# Substitutions at an Antibody Interface with UPF0102 Protein KBB85_00630

The target is UPF0102 protein KBB85_00630 from Patescibacteria group, with this sequence: MKSGSQKPKNKPKDRRRIEAGRLGEEEAAAFLITQGFRVVAKNWRCRLGEIDLIIKKDQEIRFVEVKFRKTHSFGYPEASVTRKKLSHLQAAAEIWLRQQLIIPPRYQFDVVAISLLTPQTPLQIEWIQGV

The starting binder is an antibody Fv of two chains, VH and VL, each numbered sequentially from its first residue: VH: QVQLQQWGAGLLKPSETLSLTCGVYGESVSNHAWSWVRQPPGKRLEWIGEIIPGASPNYHPSLKSRVTISLDMSKNQFSLNLTSVTAADTAVYFCARLFLYPHGVLDPWGQGTLVTVSS VL: DIQMTQSPSFVSASVGDRVTITCRASQGISKYLAWYQQKPGKAPKLVIYAASNLHSGVPSRFSGSGSGTEFTLTISSLQPEDFATYYCQHRDSYISFGQGTKLEIK

This is the structural model for those sequences.
């Protein structure tokens, strides 16, 4: 299998995945804003991991993992967040929390899954609060 | 404790490029947002722009076409480039760490660098 | 753009006085306002964030209040080290500063 052990020079597929991920993150951010949240960070990185979105409403913080699927079929994202992925998200969140002016009194980890059923339908968004 | 130290050339001719660097000590540059602010002599503080690691930089609209803010992860620094300077760009330039919670707040600041653009 | 307007532009006061400085936002900004102190030749220092929260190391004679469009910074008993210029600041899409209030010794 060439993709697992080779350094392919073909950028179109990799760029397409990156662009789909960015599209999903922008749609997730827009949705969360309609729910009364403000985005405080996107693609926040530290040595221990990365957080797709950090959002705020009043004194509450949500650390959000965004999933984007381009297929017309669904798998809901609850089962797709691995223990290892959650562990990295938690480690990154701890760093972010300690670096703020005050430690937020409430925070949790959420997943937003975005799917496109057909080109003519609105994006389907599922927001799983608390993982 | 995070400390910021700035450096760069302080005397420029019109049309040159202003280039300043801010060194970050006591913390990784990858962990926070960072900002540049300037203060023309006798005038108010003027925000130039910010960079959040992993996101596109955000610049004041009046400067957007001439400004670049960059991170250097390997040196733990961030920088400001401002092209095509004129006398109107004469100011003290400050770097600062940007907190995002509970809201956008700058702390700490660098010591400042006076940049003079000759007429 | 959200504009921040301070008043007064200038205060002359004596040690021991109570001083109040006002910042007005052109639109509602909830409690998302910071105050900075700047002495000549120095960088600004954070005094108050979120309208009323004292930053670490700031003396308790400083207090802040306000919400929406009207905010105040109060120094209850002026000390010699408090003579400086004070700026309010808000961040939305961009960071905006007030024009400053210079507090001078009478």
């Amino acid at each position: 299998m060439k993709s697992g052990s080779q350094k392919p020079k073909n950028k179109p597929k990799d760029r397409r995945r990156i662009e789909a991920g960015r599209l999903g993150e922008e749609e997730a951010a827009a949705f969360l804003i309609t729910q009364g949240f403000r985005v405080v960070a996107k693609n926040w990185r530290c040595r221990l991991g990365e957080i797709d979105l950090i959002i705020k409403k009043d004194q509450e913080i949500r650390f959000v993992e965004v999933k984007f699927r381009k297929t017309h079929s669904f798998g809901y994202p609850e089962a797709s967040v691995t223990r290892k992925k959650l562990s990295h998200l938690q480690a990154a969140a701890e760093i972010w929390l300690r670096q703020q002016l005050i430690i937020p009194p409430r925070y949790q980890f959420d997943v937003v899954a975005i799917s496109l059923l057909t080109p003519q339908t609105p994006l389907q968004i599922e927001w799983i609060q608390g993982v | 404790q995070v400390q910021l130290q700035q450096w760069g050339a302080g005397l420029l001719k019109p049309s040159e490029t202003l280039s300043l660097t801010c060194g970050v000590y006591g913390e990784s540059v990858s962990n926070h947002a960072w900002s540049w602010v300037r203060q023309p002599p006798g005038k108010r503080l003027e925000w130039i722009g910010e960079i959040i690691p992993g996101a596109s930089p955000n610049y004041h609209p009046s400067l957007k076409s001439r400004v670049t803010i960059s991170l250097d992860m390997s040196k733990n620094q961030f920088s400001l480039n401002l092209t095509s300077v004129t006398a109107a760009d004469t100011a003290v330039y400050f770097c600062a760490r940007l907190f995002l919670y509970p809201h956008g707040v700058l702390d700490p600041w660098g010591q400042g660098t006076l940049v003079t653009v000759s007429s | 753009d959200i504009q921040m307007t301070q008043s007064p532009s200038f205060v002359s006061a004596s040690v021991g006085d109570r001083v109040t400085i006002t910042c007005r936002a052109s639109q509602g900004i909830s409690k998302y306002l910071a105050w900075y102190q700047q002495k000549p030749g120095k960088a600004p220092k954070l005094v108050i964030y979120a309208a009323s929260n004292l930053h670490s190391g700031v003396p308790s004679r400083f207090s802040g209040s306000g919400s929406g469009t009207e905010f105040t910074l109060t120094i209850s008993s002026l000390q010699p080290e408090d003579f400086a210029t004070y700026y309010c600041q808000h961040r939305d899409s961009y960071i905006s500063f007030g024009q400053g209030t210079k507090l001078e010794i009478k």

Every structure described here is a computed model of target and binder together, and every binding outcome is a prediction drawn from such models, not a measurement.

## VH His103→Arg

This step replaces His103, in CDR-H3 of VH, with arginine. In the modeled complexes, the substitution appears to compromise binding severely, and the starting design remains the current lead. His103 makes no steady contact with the target, so there is no clear interaction to lose. With Arg103 the model no longer settles on a dependable placement of the binder. The new side chain is longer and carries a full positive charge, but the contacts do not explain why the predicted loss is so large.

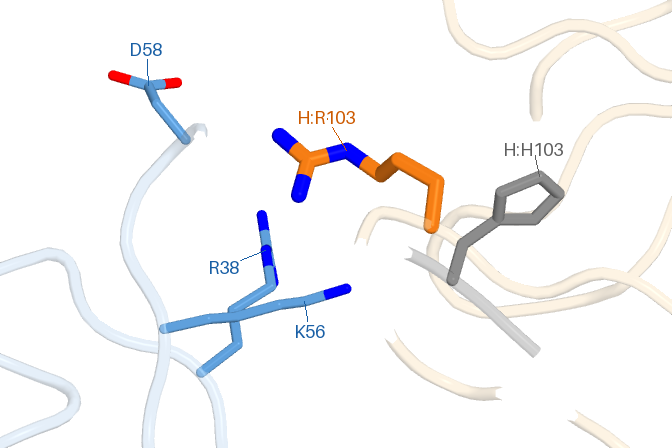
VH His103→Arg in close-up, with the old side chain in gray, the new one in orange and target residues Arg38, Lys56 and Asp58 in blue. Each close-up shows one of several predicted models, with close polar atoms joined by dashes; the text counts only contacts that most of the models share.

## VL Tyr49→Val

Tyr49 is a VL framework residue, here exchanged for valine. In the Tyr49→Val variant, the binder's predicted hold on the target is stronger, and the substitution is carried forward. Tyr49 lies against target Leu101 and Ile102; Val49 keeps the contact with Ile102, where VL Asn53 joins it. Elsewhere, VH Asn31 and His32 lose their contacts with target Gln99, and VH Phe99 loses its contact with Gln100. A plausible reason for the gain is that a compact aliphatic side chain suits this greasy part of the target better than a bulky phenol.

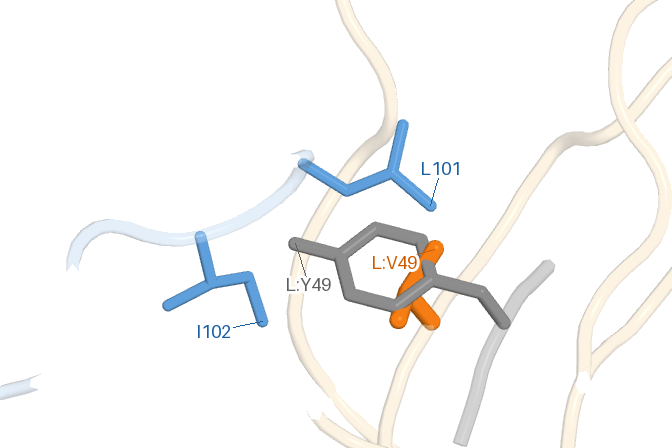
VL Tyr49→Val in close-up, with target residues Leu101 and Ile102.

## VH Tyr101→Ser

Here Tyr101, in CDR-H3 of VH, becomes serine. Swap in Ser101 and the binder is predicted to end up far weaker, so the current lead stands. Tyr101 lies across target Lys56, Gln59, Ile61 and Pro104, and its side chain hydrogen-bonds to the backbone of Gln59. With serine, no trustworthy arrangement of the complex emerges. Serine is polar but small, and probably cannot replace the broad contact surface of the tyrosine ring.

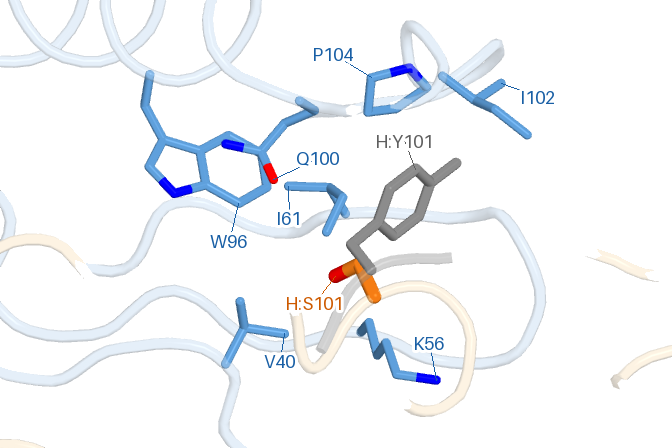
VH Tyr101→Ser in close-up, the variant laid onto the earlier design's pose, with target residues Val40, Lys56, Ile61, Trp96, Gln100, Ile102 and Pro104.

## VL Arg91→Glu

Arg91 sits in CDR-L3 of VL, and this step reverses its charge by installing glutamate. As far as binding the target goes, Arg91→Glu is predicted to be beneficial, and it joins the current lead. Arg91 has no steady contact with the target, whereas Glu91 forms a salt bridge with target Arg38. The likely reason is charge: an acidic side chain attracts Arg38, where a basic one would repel it.

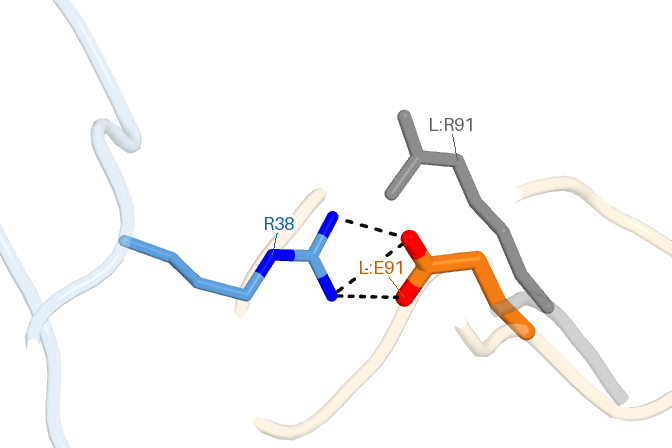
VL Arg91→Glu in close-up, with target residue Arg38.

## VH Tyr101→Ile

This step returns to Tyr101 in VH and tries isoleucine. What is modeled is a bulky side chain without a ring or a polar group, and it appears to impair binding to the target; the current lead is unchanged. Ile101 still touches target Lys56, Ile61 and Pro104, and adds Trp96, but it gives up Gln59, including the hydrogen bond to that residue's backbone. Other contacts appear: VH Glu50 forms a salt bridge with Arg38, VH Ile52 reaches Val40, and VL Tyr32 hydrogen-bonds to Gln59. These evidently do not compensate. Isoleucine's side chain cannot hydrogen-bond, which may account for part of the loss.

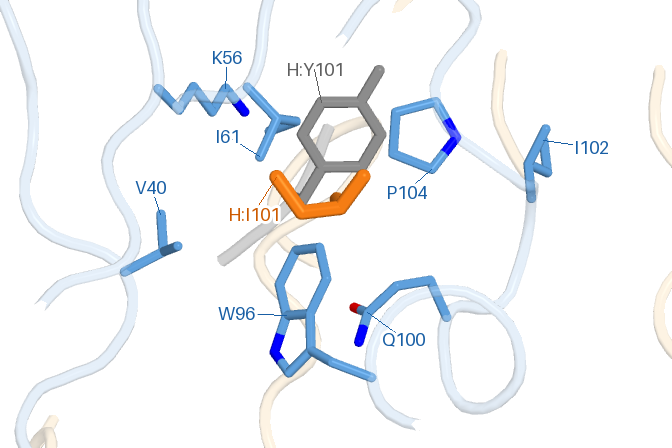
VH Tyr101→Ile in close-up, with target residues Val40, Lys56, Ile61, Trp96, Gln100, Ile102 and Pro104.

## VH Leu100→Trp

Leu100, the neighboring CDR-H3 residue in VH, is enlarged to tryptophan. In the models, Leu100→Trp appears to compromise binding, and the current lead is kept. Leu100 rests against target Val40, while its backbone hydrogen-bonds to Lys56. Trp100 covers Arg38 as well as Val40 and hydrogen-bonds through its side chain to the Val40 backbone, but the link to Lys56 is gone. Around it, VH Asn31 trades its contacts with Trp44 and the Arg45 backbone for one with Gln99. VH Phe99 gains Gln100, and VH Tyr101 gains a hydrogen bond to Gln59 but leaves Lys56. The larger side chain may simply be too big to fit without disturbing its neighbors.

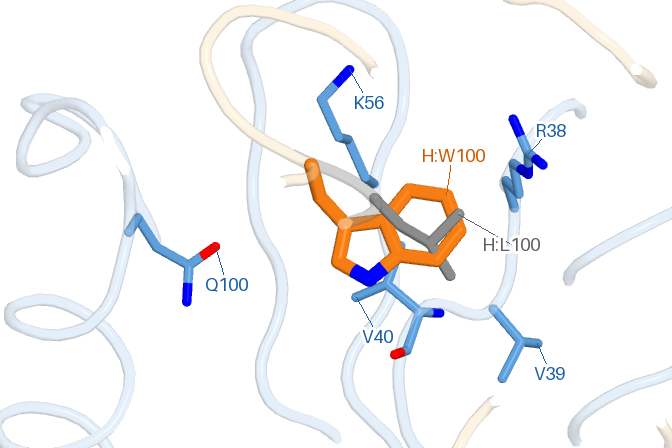
VH Leu100→Trp in close-up, with target residues Arg38, Val39, Val40, Lys56 and Gln100.

## VH Asn31→His, Phe99→Ile and Leu100→Tyr

Three VH residues change together: Asn31 in CDR-H1 to histidine, and Phe99 and Leu100 in CDR-H3 to isoleucine and tyrosine. In this triple variant, the binder's predicted hold on the target is much weaker, and none of the three is carried forward. In the current lead, Asn31 touches Trp44, to which its backbone also hydrogen-bonds, and its side chain bonds to the Arg45 backbone. Phe99 meets Leu101, and Leu100 meets Val40 while its backbone reaches Lys56. The variant yields no reliable placement, so the loss cannot be assigned to any one substitution.

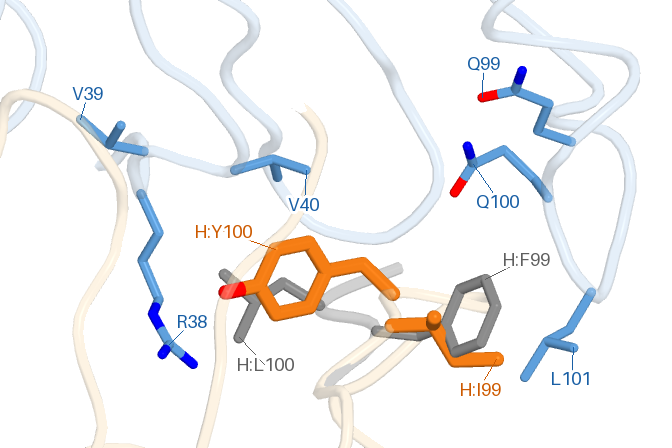
VH Leu100→Tyr and Phe99→Ile in close-up, the variant laid onto the earlier design's pose, with target residues Arg38, Val39, Val40, Gln99, Gln100 and Leu101.

## VH Leu100→Glu

Leu100 in VH is now replaced by glutamate alone. Swap in Glu100 and the binder is predicted to end up far weaker; the current lead keeps its leucine. The leucine's contact with Val40 and its backbone hydrogen bond to Lys56 have no dependable counterpart in the variant. A charged side chain is probably a poor partner for hydrophobic Val40, even with basic residues nearby.

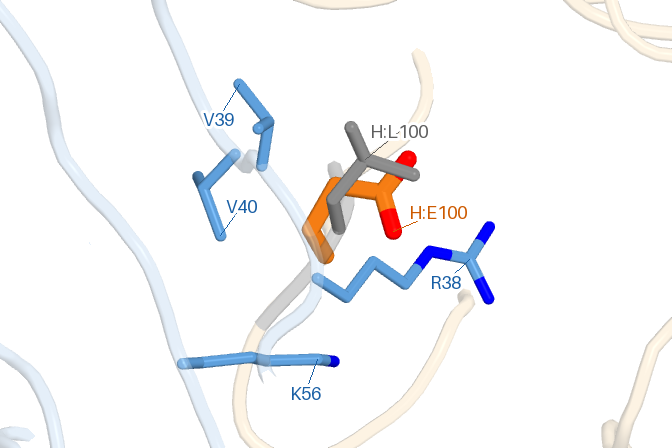
VH Leu100→Glu in close-up, with target residues Arg38, Val39, Val40 and Lys56.

## VH His32→Asn, Ile52→Glu and Pro102→Trp

This step changes one residue in each VH loop: His32 in CDR-H1 to asparagine, Ile52 in CDR-H2 to glutamate and Pro102 in CDR-H3 to tryptophan. As far as binding the target goes, the combination is predicted to be strongly detrimental, and the current lead remains. His32 only grazes Gln99, and Ile52 makes slight contact with the stretch from Val39 to Lys42. Pro102 is more engaged, touching Ile102 and hydrogen-bonding through its backbone to Lys56. The model finds no convincing position for the altered binder, and nothing isolates which substitution is responsible.

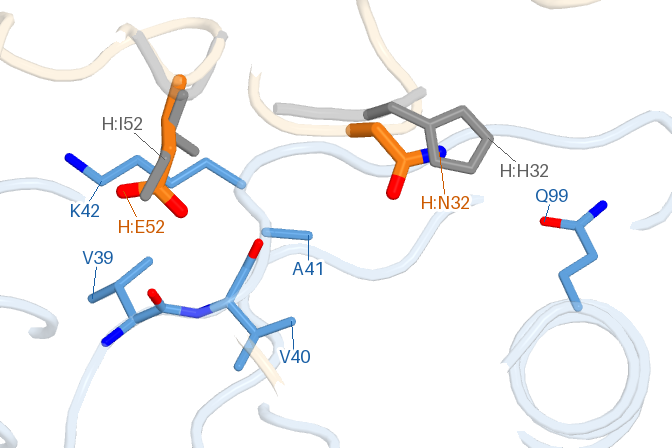
VH Ile52→Glu and His32→Asn in close-up, the variant laid onto the earlier design's pose, with target residues Val39, Val40, Ala41, Lys42 and Gln99.

## VH Gly54→Asp

Gly54, in CDR-H2 of VH, gains an acidic side chain. What is modeled here is Gly54→Asp, and it appears to enhance binding to the target; the substitution enters the current lead. Glycine makes only marginal contact with Lys42. Asp54 hydrogen-bonds to Lys42 through its backbone and to Asn43 through its side chain, while VH Asn31 loses its contacts with Trp44 and the Arg45 backbone. The negative charge close to basic Lys42 may contribute to the gain.

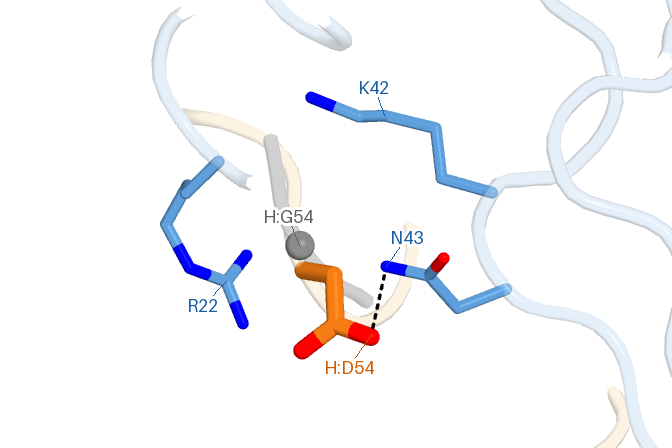
VH Gly54→Asp in close-up, with target residues Arg22, Lys42 and Asn43.

## VH Ser28→Arg

Ser28, in CDR-H1 of VH, is exchanged for arginine. In the models, this substitution appears to be roughly neutral for binding, and the current lead stays as it is. Neither serine nor arginine holds a steady contact with the target, which fits the small effect. The one noted change lies elsewhere, where VL Tyr32 comes to rest against target Asp58.

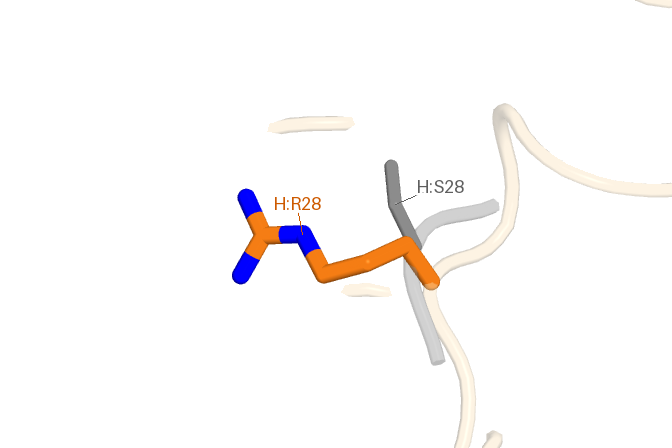
VH Ser28→Arg in close-up, with no target residue close enough to be drawn.

## VH Ile52→Ser, Asp54→Ser and Ala55→Gly

Three CDR-H2 residues of VH are trimmed together, to serine, serine and glycine. In this variant, the binder's predicted hold on the target is about the same, so the current lead is retained. Ile52 and Ala55 lose their slight contacts, and Ser54 only brushes Val39 and Lys42 where Asp54 made hydrogen bonds. The binder also shifts on the target. VH Ser30 now meets Lys42, with hydrogen bonds to its backbone from both its own backbone and its side chain. In exchange, hydrogen bonds disappear from Asn31 to Trp44, Tyr101 to Gln59 and Pro102 to Lys56. The gains and losses may roughly cancel.

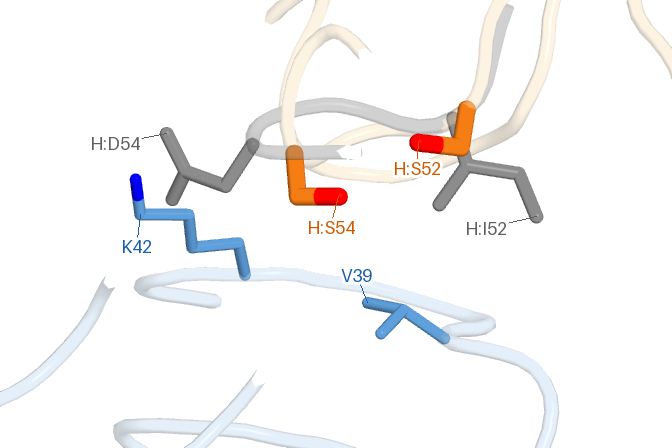
VH Asp54→Ser and Ile52→Ser in close-up, the old binder laid onto the new pose, with target residues Val39 and Lys42.

## VH Ala55→Leu

Ala55, in CDR-H2 of VH, is extended to leucine. Swap in Leu55 and the binder is predicted to bind about as well as the current lead, which is kept. Alanine barely meets Lys42, whereas leucine lies against both Val39 and Lys42, and VH Asp54 also touches Lys42. Against this, VH Tyr101 loses its contact with Lys56, and VL Asp92 loses a backbone hydrogen bond to Arg38. The added local contact may be offset by these losses.

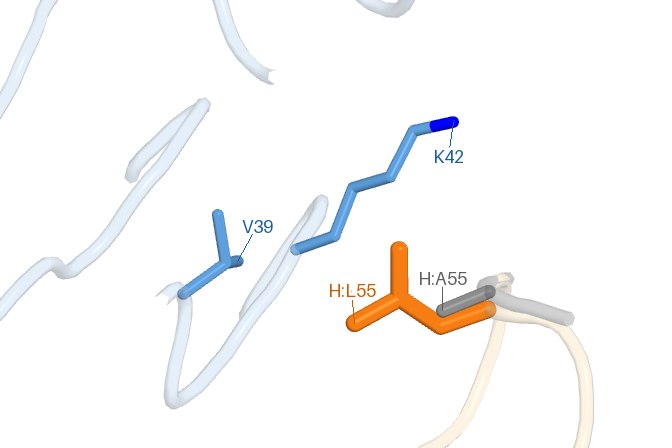
VH Ala55→Leu in close-up, with target residues Val39 and Lys42.

## VH Ser28→Arg, Ile52→Thr and His103→Arg

This step combines three VH substitutions, in CDR-H1, CDR-H2 and CDR-H3 respectively. As far as binding the target goes, the combination is predicted to be beneficial, and all three are carried forward. Directly, they do little: Arg28 has no steady contact, Thr52 grazes Arg38 and Val39, and Arg103 grazes Gln59. The larger change is a shift of the binder that brings Ser30 onto Lys42 with two hydrogen bonds to its backbone, while Asn31 loses its backbone bond to Trp44 and Asp54 its bonds to Lys42 and Asn43. The new Ser30 contacts may help, but the gain belongs to the set. Ser28→Arg was near neutral alone, His103→Arg was strongly unfavorable alone in the starting design, and Ile52→Thr is untested by itself.

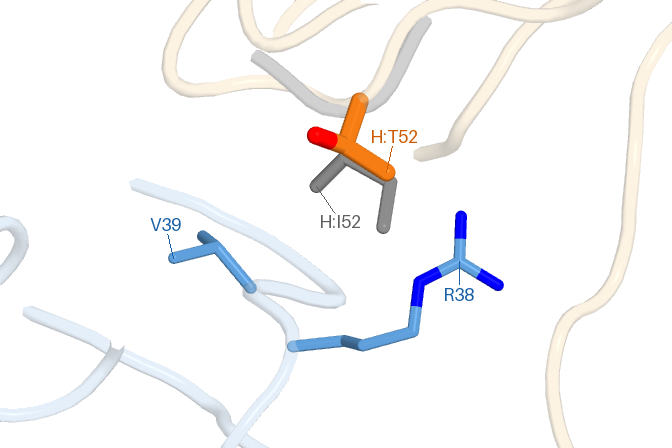
VH Ile52→Thr in close-up, the old binder laid onto the new pose, with target residues Arg38 and Val39.

## VH Asn31→Gln

Asn31, in CDR-H1 of VH, is lengthened to glutamine. What is modeled is a modest extension with the same amide group, and it appears to leave binding to the target essentially unaffected; the current lead keeps asparagine. Both side chains rest against Trp44, consistent with their similar chemistry.

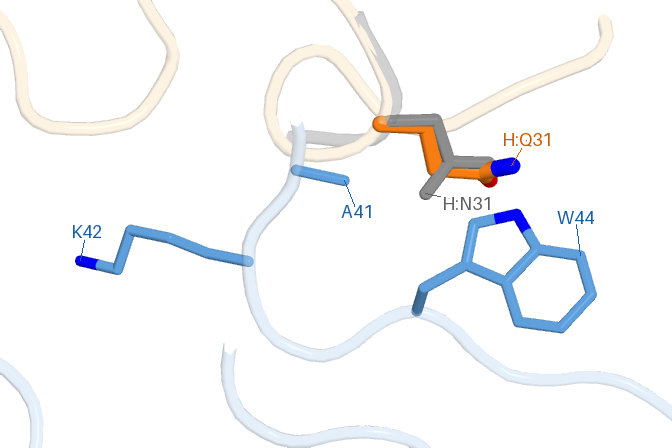
VH Asn31→Gln in close-up, with target residues Ala41, Lys42 and Trp44.

## The Overall Best Design

The best design is the one carrying VL Tyr49→Val and Arg91→Glu with VH Gly54→Asp, Ser28→Arg, Ile52→Thr and His103→Arg. It is predicted to bind far better than the starting design. Its sequence is: VH: QVQLQQWGAGLLKPSETLSLTCGVYGERVSNHAWSWVRQPPGKRLEWIGEITPDASPNYHPSLKSRVTISLDMSKNQFSLNLTSVTAADTAVYFCARLFLYPRGVLDPWGQGTLVTVSS VL: DIQMTQSPSFVSASVGDRVTITCRASQGISKYLAWYQQKPGKAPKLVIVAASNLHSGVPSRFSGSGSGTEFTLTISSLQPEDFATYYCQHEDSYISFGQGTKLEIK

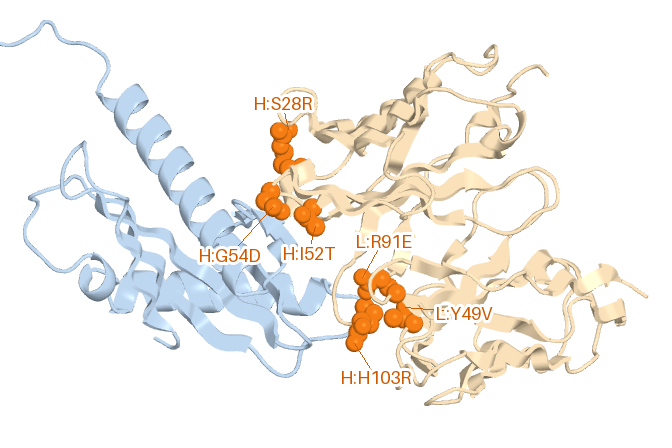
The whole final complex, with the target in pale blue, the binder in pale orange and the side chains that differ from the start as orange spheres.

## What This Target Wants from a Binder

The predictions favor a CDR-H3 that keeps VH Tyr101 and Leu100. Position 101 wants an aromatic ring with a polar group, since isoleucine is worse and serine far worse. Position 100 wants a mid-sized aliphatic side chain against Val40: tryptophan is worse, glutamate far worse, and tyrosine appears only in a failed combination. Phe99 and Pro102 also contact the target, but were changed only in failed combinations, so their individual importance remains open.

On VL, a small aliphatic residue at position 49 is favored over tyrosine beside Leu101 and Ile102, and an acid at position 91 is favored over a base opposite Arg38. In CDR-H2, aspartate at VH position 54 improves on glycine, although serine is tolerated there alongside other changes. Ser30 can engage Lys42 when the binder shifts.

Other VH positions look more forgiving: 28 accepts arginine, 31 accepts glutamine and 55 accepts leucine, each with little predicted effect. Position 103 depends on context, and arginine there should not be assumed safe outside the final combination. What the predictions most clearly advise against is placing charge at VH position 100, or stripping the ring from position 101.